# An antibody interface on a putative HigA protein

The surface covered by this antibody Fv combines helices and loops with a short stretch of strand, and offers charged, aromatic and aliphatic side chains. It belongs to the putative killer suppression protein HigA from Porphyromonas.

Target sequence: MIIEFDNSTIRKTCSSVANAVKAHGKIRADKLFLRLAQIKAANTEDEFKYLPGRFHQLKGSRIGQWSCSLDGNWRLIFRVELRDDGSYAVIIEVIDYH

Starting Fv: VH: QVQLQESGPGLVAPSQSLSITCTVSGFSLTKFAINWVRQPPGKGLEWLGMITQGGSTYYNSALKSRLSISKDNSKSQVFLKMNSLHTDDTARYYCARSDNNVIDYWGQGTTLTVSS VL: DIVLTQSPASLSASVGETVTITCRASGNIDKDLAWYQQKQGKSPQLLVYYAVRLLDGVPSRFSGSGSGTQYSLKINSLQPEDFGSYYCQHYDSFPYTFGGGTKLEIK

Computed backbone of the complex, before any changes:
């Protein structure tokens, strides 16, 4: 899938290792880039359930969004969009999910 | 009944290529991922790679340049290829199913010996 | 890559004893850990997943525990069929890696 970013905050965080470490520390930042690589390599939404990171679809106010684990309770939130030129994963945020 | 069965050449010379076929039954390759794992004689287990239900492939980085995993859903077969074999590649090779990232069923394995 | 260190590498015990095998991860794997039993000449068989969940059909004398980087498999009241090798494996990120194994032998 092609990676896009929903907003300037998440785009800046993911733009470099240095920015991700500054925002989240090294352990969470390393996991973030591992998850982004997994999402980029996937061909279809249905594949996410078979990848490490406890990928699952969200419900309620976040219907249509996916969650995958970083460290502890921290999650990467994204959505998938099917467009004429391919599938896009739009990265929304990194949150502490209690 | 879930079953996986590996079939391979048994004995191969160094620098040659390996091709192993995993034939599955009791489940669909369109719904599960298949992992390849090897075990050298008297040693532990090493994960080689995975093919997802959708056909995406992931490899152990130490072996990535020599490995290829593919499948044929209609034949219920998964294929492992490894190029440029060394004597260190001597091992029992397993295919194994995973569900929600957990490997739950293993084949019997097939032994590969790489010898001059 | 996450390195899993199992302890002990080998263990002798009698039928009826209780044993504990440990698995230490080089980084947090968030309970994404499985335990396998491998009898000599056989393929591995899943015992425990998500660090603590027993696969259906596995005897209740097996139990898993742990979180973060520290995990254990406990076998209460050993039976003759429990002897063999035990491996931990993580699936928190690629690559998946296995511990070095613990050989459990009859005393």

Numbering is sequential along each chain rather than following an antibody scheme. Antibody residues are labelled heavy or light, and unlabelled residues are the target's. At the outset, the heavy chain lies mainly against E47, Y50 and L51, while the light chain meets K31, R35, P52 and R54. Every structure and binding effect described here is computed, not measured. Each mutant is made from the best design so far and compared with it.

## The segment from Y50 to P52 and its flanks

The first mutant combines light N to M at position 28 with light F to E at position 94. Light N28 grazes K31 and G72, and light F94 rests on L51 and P52. The resulting complex is predicted to be far looser than the starting one. No reliable pose emerges; a carboxylate is plausibly a poor partner for these nonpolar residues.

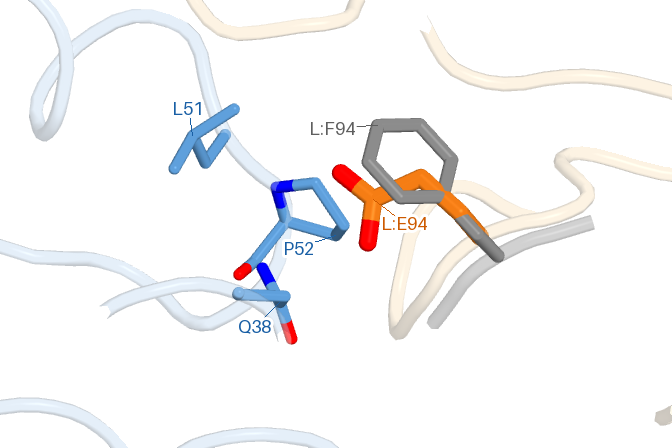
Light F to E at position 94, overlaid on the earlier pose near target Q38, L51 and P52, with the old side chain gray, the new orange and the target blue. Only one of the repeated predictions is pictured each time, with dashes for its possible hydrogen bonds; the discussion ignores those that don't recur across predictions.

Heavy K to Y at position 31 comes with heavy N to D at position 101. The lysine's backbone hydrogen-bonds to Y50, while the asparagine bonds to the backbone of Y50 and L51 and lies against L51 and P52. Following these replacements, the modelled complex is much less stable. Its geometry is uncertain, but aspartate lacks the amide hydrogens that backbone carbonyls can accept, which may contribute.

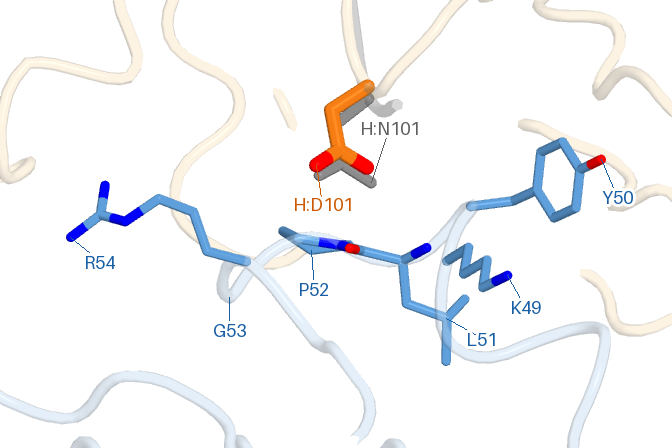
Heavy N to D at position 101, overlaid on the earlier pose beside target Y50, L51 and P52.

Heavy F to L at position 32 and light S to T at position 93 alter marginal contacts, with Y50 and with L34, R35 and P52 respectively. Predicted binding is about unchanged. Heavy L32 has no persistent partner and light T93 still skims L34 and P52. Heavy K31, T52 and Q53 each lose a contact, apparently a dispensable one.

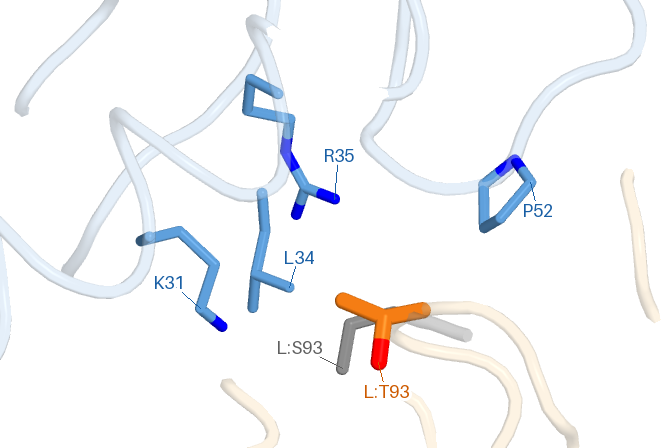
Light S to T at position 93, with target L34, R35 and P52.

Heavy Q to N at position 53 is paired with light S to W at position 93. The glutamine bonds to the D46 backbone and lies against E47 and Y50; the serine brushes L34, R35 and P52. This mutant is expected to bind more weakly. It cannot be placed dependably, leaving shorter reach and added bulk as possible causes.

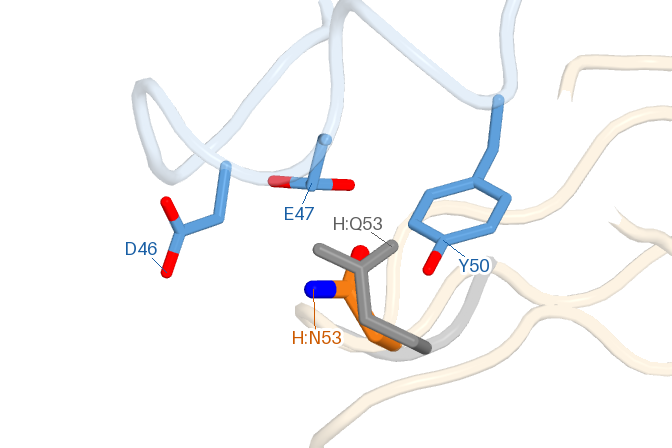
Heavy Q to N at position 53, with target D46, E47 and Y50.

## R54 and the light-chain loops

Light D to E at position 30 accompanies the same light S to W at position 93. The aspartate holds R54 through a salt bridge and a backbone hydrogen bond. The pair is predicted to weaken binding greatly. The pose is unresolved, and tryptophan's presence in both weakened mutants suggests limited room at light position 93.

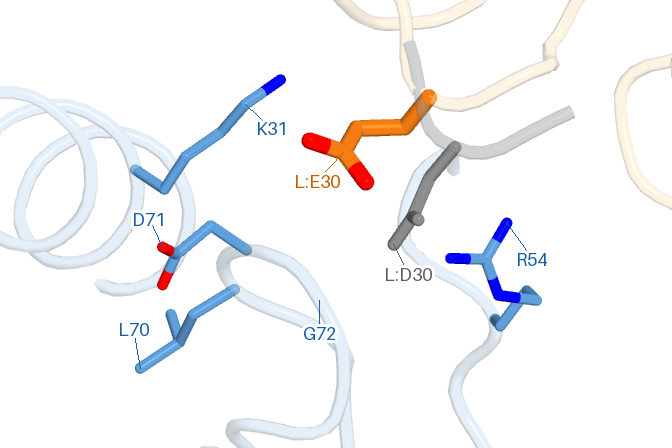
Light D to E at position 30, with target R54, D71 and G72.

Heavy Y to D at position 58 and light Y to I at position 50 remove rings that rest on A41 and L51 and on R54, respectively. Predicted recognition of the target is far poorer. No trustworthy arrangement is found, although neither new side chain could offer a tyrosine's broad, flat face.

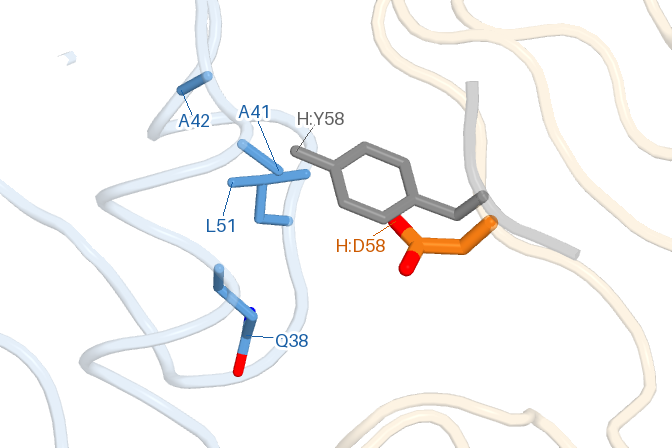
Heavy Y to D at position 58, overlaid on the earlier pose near target A41 and L51.

Heavy G to D at position 54 joins light F to Y at position 94. The glycine lightly meets N43 and E47, and the phenylalanine covers L51 and P52. The complex is likely much looser than with the best design so far. With no settled pose, repulsion from E47 and an ill-placed hydroxyl both remain conjectures.

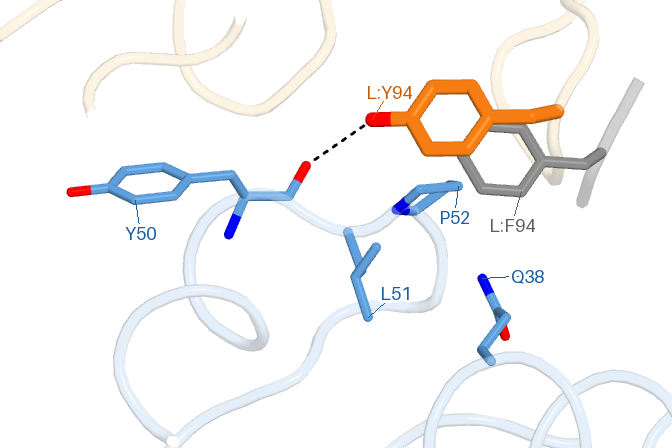
Light F to Y at position 94, with target L51 and P52.

Heavy G to S at position 54, beside E47, is combined with light D to E at position 92, where aspartate forms a salt bridge with K31 and a backbone bond to R35. After these replacements, the computed complex is about equally stable. Light E92 forms salt bridges with both K31 and R35, and heavy S54 and Y58 bond to E47, while heavy Q53 releases D46. Retaining the charge probably preserves the fit, but the added bonds bring no evident gain.

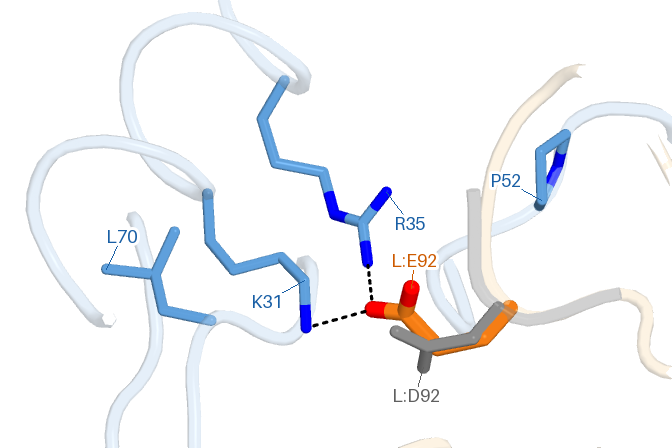
Light D to E at position 92, with target K31 and R35.

## P52 and the neighbouring backbone

Heavy G to R at position 54 and heavy N to Y at position 101 enlarge the glycine near E47 and the asparagine that bonds to the Y50 and L51 backbone. The binding prediction is sharply weakened. The antibody has no well-defined placement, and crowding at either site could be responsible.

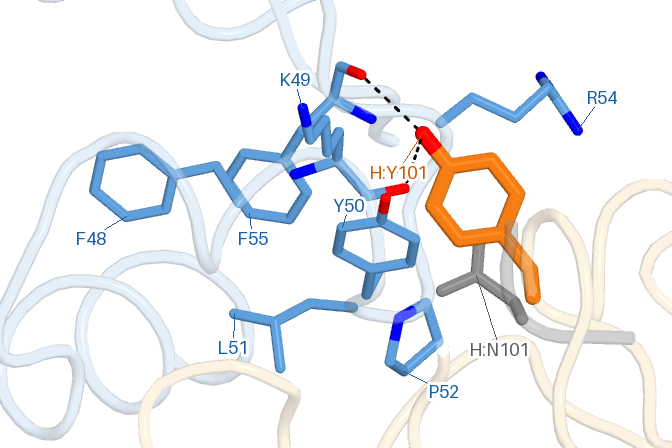
Heavy N to Y at position 101, with target Y50, L51 and P52.

Heavy S to N at position 98, where serine grazes Y50, is tested with light D to E at position 30, a partner of R54. This mutant is predicted to bind about as strongly as the best design so far. Heavy N98 gains a bond to the Y50 backbone as heavy N101 loses its backbone bonds, perhaps an even exchange. Light E30 gives up the salt bridge but bonds to the G72 backbone. Its tolerance here further implicates light W93 in the earlier loss.

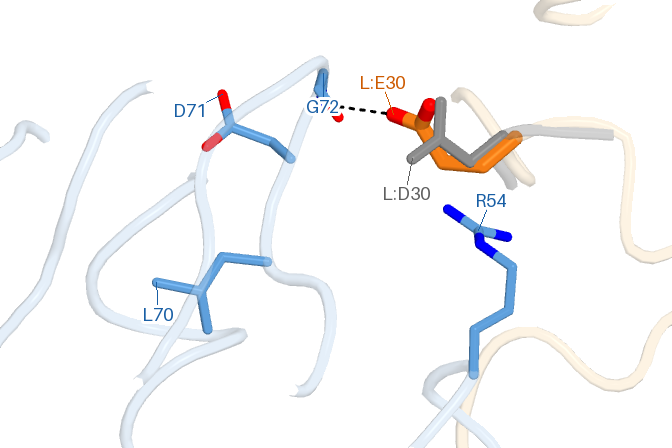
Light D to E at position 30, with target R54 and G72.

Heavy T to S at position 52 and light Y to W at position 96 change residues lying against E47 and P52, respectively. Together they are expected to weaken binding severely. No credible pose results, so it is unclear whether the missing methyl group or the larger ring matters more.

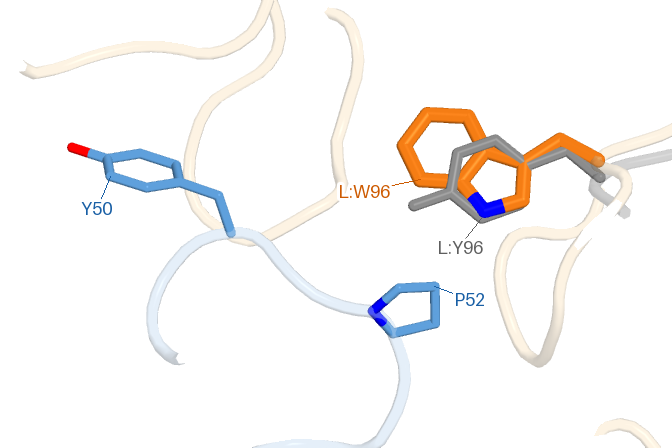
Light Y to W at position 96, with target Y50 and P52.

Heavy Y to D at position 58 returns with light D to E at position 32. The tyrosine covers A41 and L51, and the aspartate forms a salt bridge with R54. In this mutant, modelled recognition is much poorer, and the binding mode is undetermined. Both mutants bearing heavy D58 fare badly, which suggests that L51 needs nonpolar cover and leaves light E32 hard to judge.

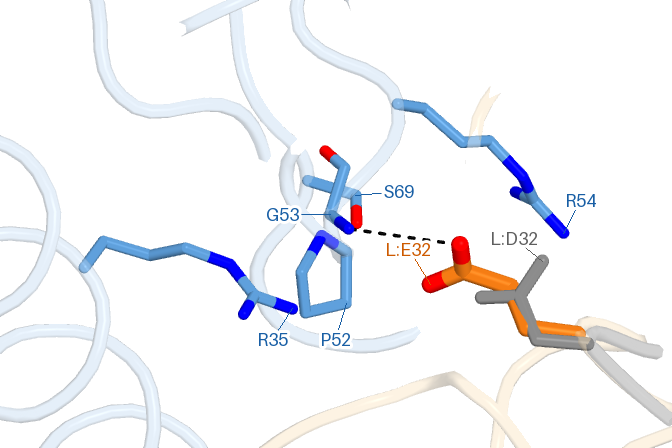
Light D to E at position 32, with target R35 and R54.

## The heavy-chain loops facing Y50

Heavy Q to I at position 53 comes with light N to Q at position 28. The old glutamine contacts D46, E47 and Y50, and the asparagine skims K31 and G72. The complex is likely about as tight as before. Heavy I53 rests on D46 and Y50, light Q28 bonds to K31 through its backbone, and light D30 loses its salt bridge. Heavy position 53 therefore seems not to need a polar side chain.

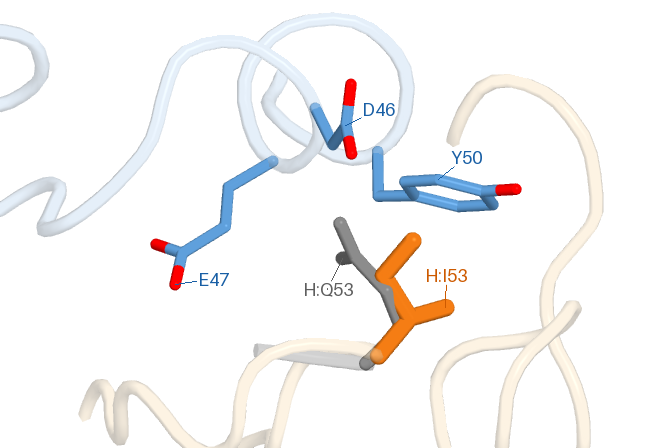
Heavy Q to I at position 53, with target D46, E47 and Y50.

Heavy A to G at position 33 removes a methyl group touching Y50, while light D to I at position 92 removes the charge paired with K31. Following this combination, the predicted complex is far less stable. Its structure is unreliable, but a need for acid near K31 and R35 would fit the earlier tolerance of light E92.

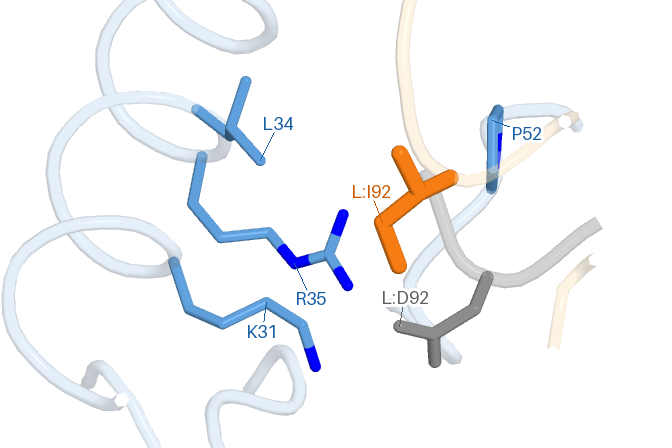
Light D to I at position 92, with target K31 and R35.

Heavy Q to P at position 53 and heavy G to S at position 54 alter adjacent residues, the first touching D46, E47 and Y50 and the second grazing N43 and E47. Predicted binding is greatly improved, and this becomes the best design so far. Heavy P53 and T52 now both lie against Y50, light S93 meets L34, and light D30 bonds to the G72 backbone, although heavy K31 and S56 each lose a hydrogen bond. Proline may stiffen the loop while presenting a nonpolar ring to Y50. Heavy S54 only brushes E47 and brought no gain with light E92, but its share here is not isolated.

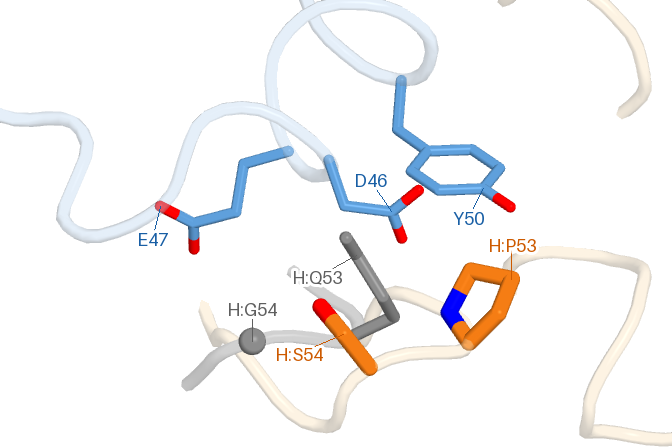
Heavy Q to P at position 53 and G to S at position 54, with target D46, E47 and Y50.

On this background, heavy A to P at position 33 is paired with heavy N to K at position 100; neither old residue now touches the target consistently. The mutant is predicted to bind more strongly, and both replacements are carried forward. Heavy P33 settles against Y50, plausibly extending its nonpolar cover. Heavy K100 makes no lasting contact, though an indirect contribution remains possible.

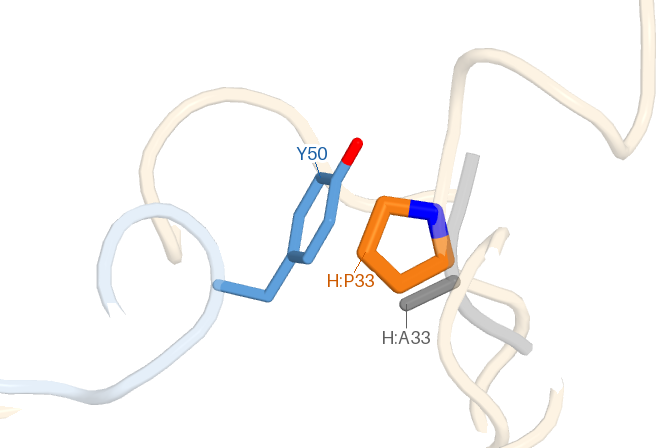
Heavy A to P at position 33, with target Y50.

Heavy P to K at position 53 and light Y to F at position 96 replace residues resting on Y50 and P52, respectively. The pair is computed to weaken binding markedly. Heavy K53 still contacts Y50 and adds a hydrogen bond, but light F96 loses steady contact with P52. Either a more flexible heavy loop or the uncovered P52 could explain the decline.

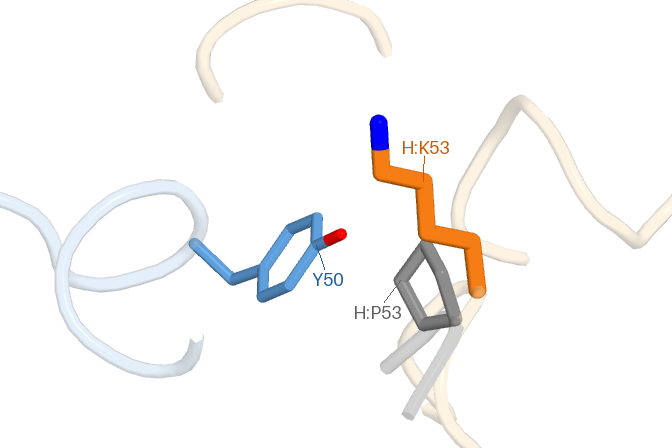
Heavy P to K at position 53, with target Y50.

Heavy P to Y at position 33 is combined with heavy M to I at position 50. The proline lies against Y50, which the methionine only grazes. Predicted recognition is far poorer than in the best design so far. Heavy Y33 contacts Y50 and bonds to its backbone, and heavy S54 also reaches Y50, while heavy I50 has no steady partner. Heavy N101 loses its backbone bonds and light D30 its salt bridge, suggesting that the larger ring may displace the target.

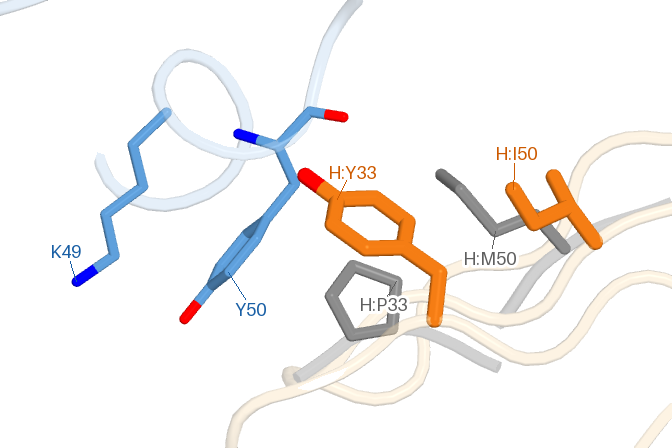
Heavy P to Y at position 33 and M to I at position 50, with target K49 and Y50.

## What the target surface favors

The best design overall carries heavy P33, P53, S54 and K100 with the original light chain. It is predicted to bind far better than the starting Fv, and its interface is modelled with confidence.

Final Fv: VH: QVQLQESGPGLVAPSQSLSITCTVSGFSLTKFPINWVRQPPGKGLEWLGMITPSGSTYYNSALKSRLSISKDNSKSQVFLKMNSLHTDDTARYYCARSDKNVIDYWGQGTTLTVSS VL: DIVLTQSPASLSASVGETVTITCRASGNIDKDLAWYQQKQGKSPQLLVYYAVRLLDGVPSRFSGSGSGTQYSLKINSLQPEDFGSYYCQHYDSFPYTFGGGTKLEIK

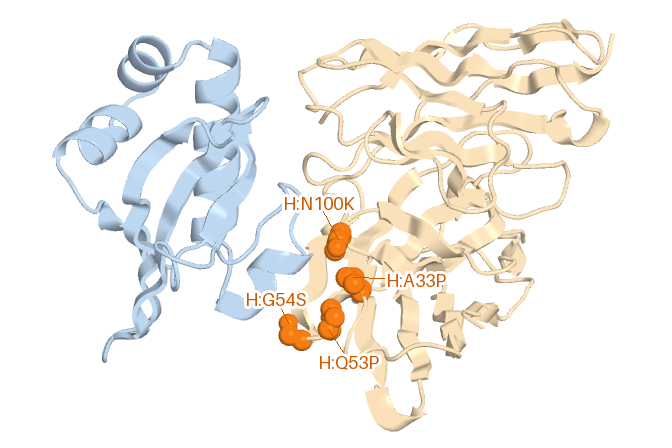
The final complex, with the target pale blue, the antibody pale orange and side chains that differ from the start as orange spheres.

The predictions favor compact side chains around Y50, supplied by heavy P33, T52 and P53, with a small polar residue, heavy S56, at E47. The amide of heavy N101 suits the backbone of Y50 and L51. Aromatic rings cover the adjoining nonpolar surface: heavy Y58 on L51, and light F94 and Y96 on P52. The basic flank favors acids, with light D92 at K31 and R35, and light D30 and D32 at R54, against which light Y50 also rests.

Because replacements were paired, individual penalties remain inferences. The predictions nonetheless argue against acids facing L51 and P52, bulk at heavy positions 33 and 101 or light position 93, and loss of the charge at light position 92. Even conservative ring exchanges at light positions 94 and 96 appear only in much weaker predicted binders. Close, compact cover of Y50 is favored over simply adding hydrogen bonds.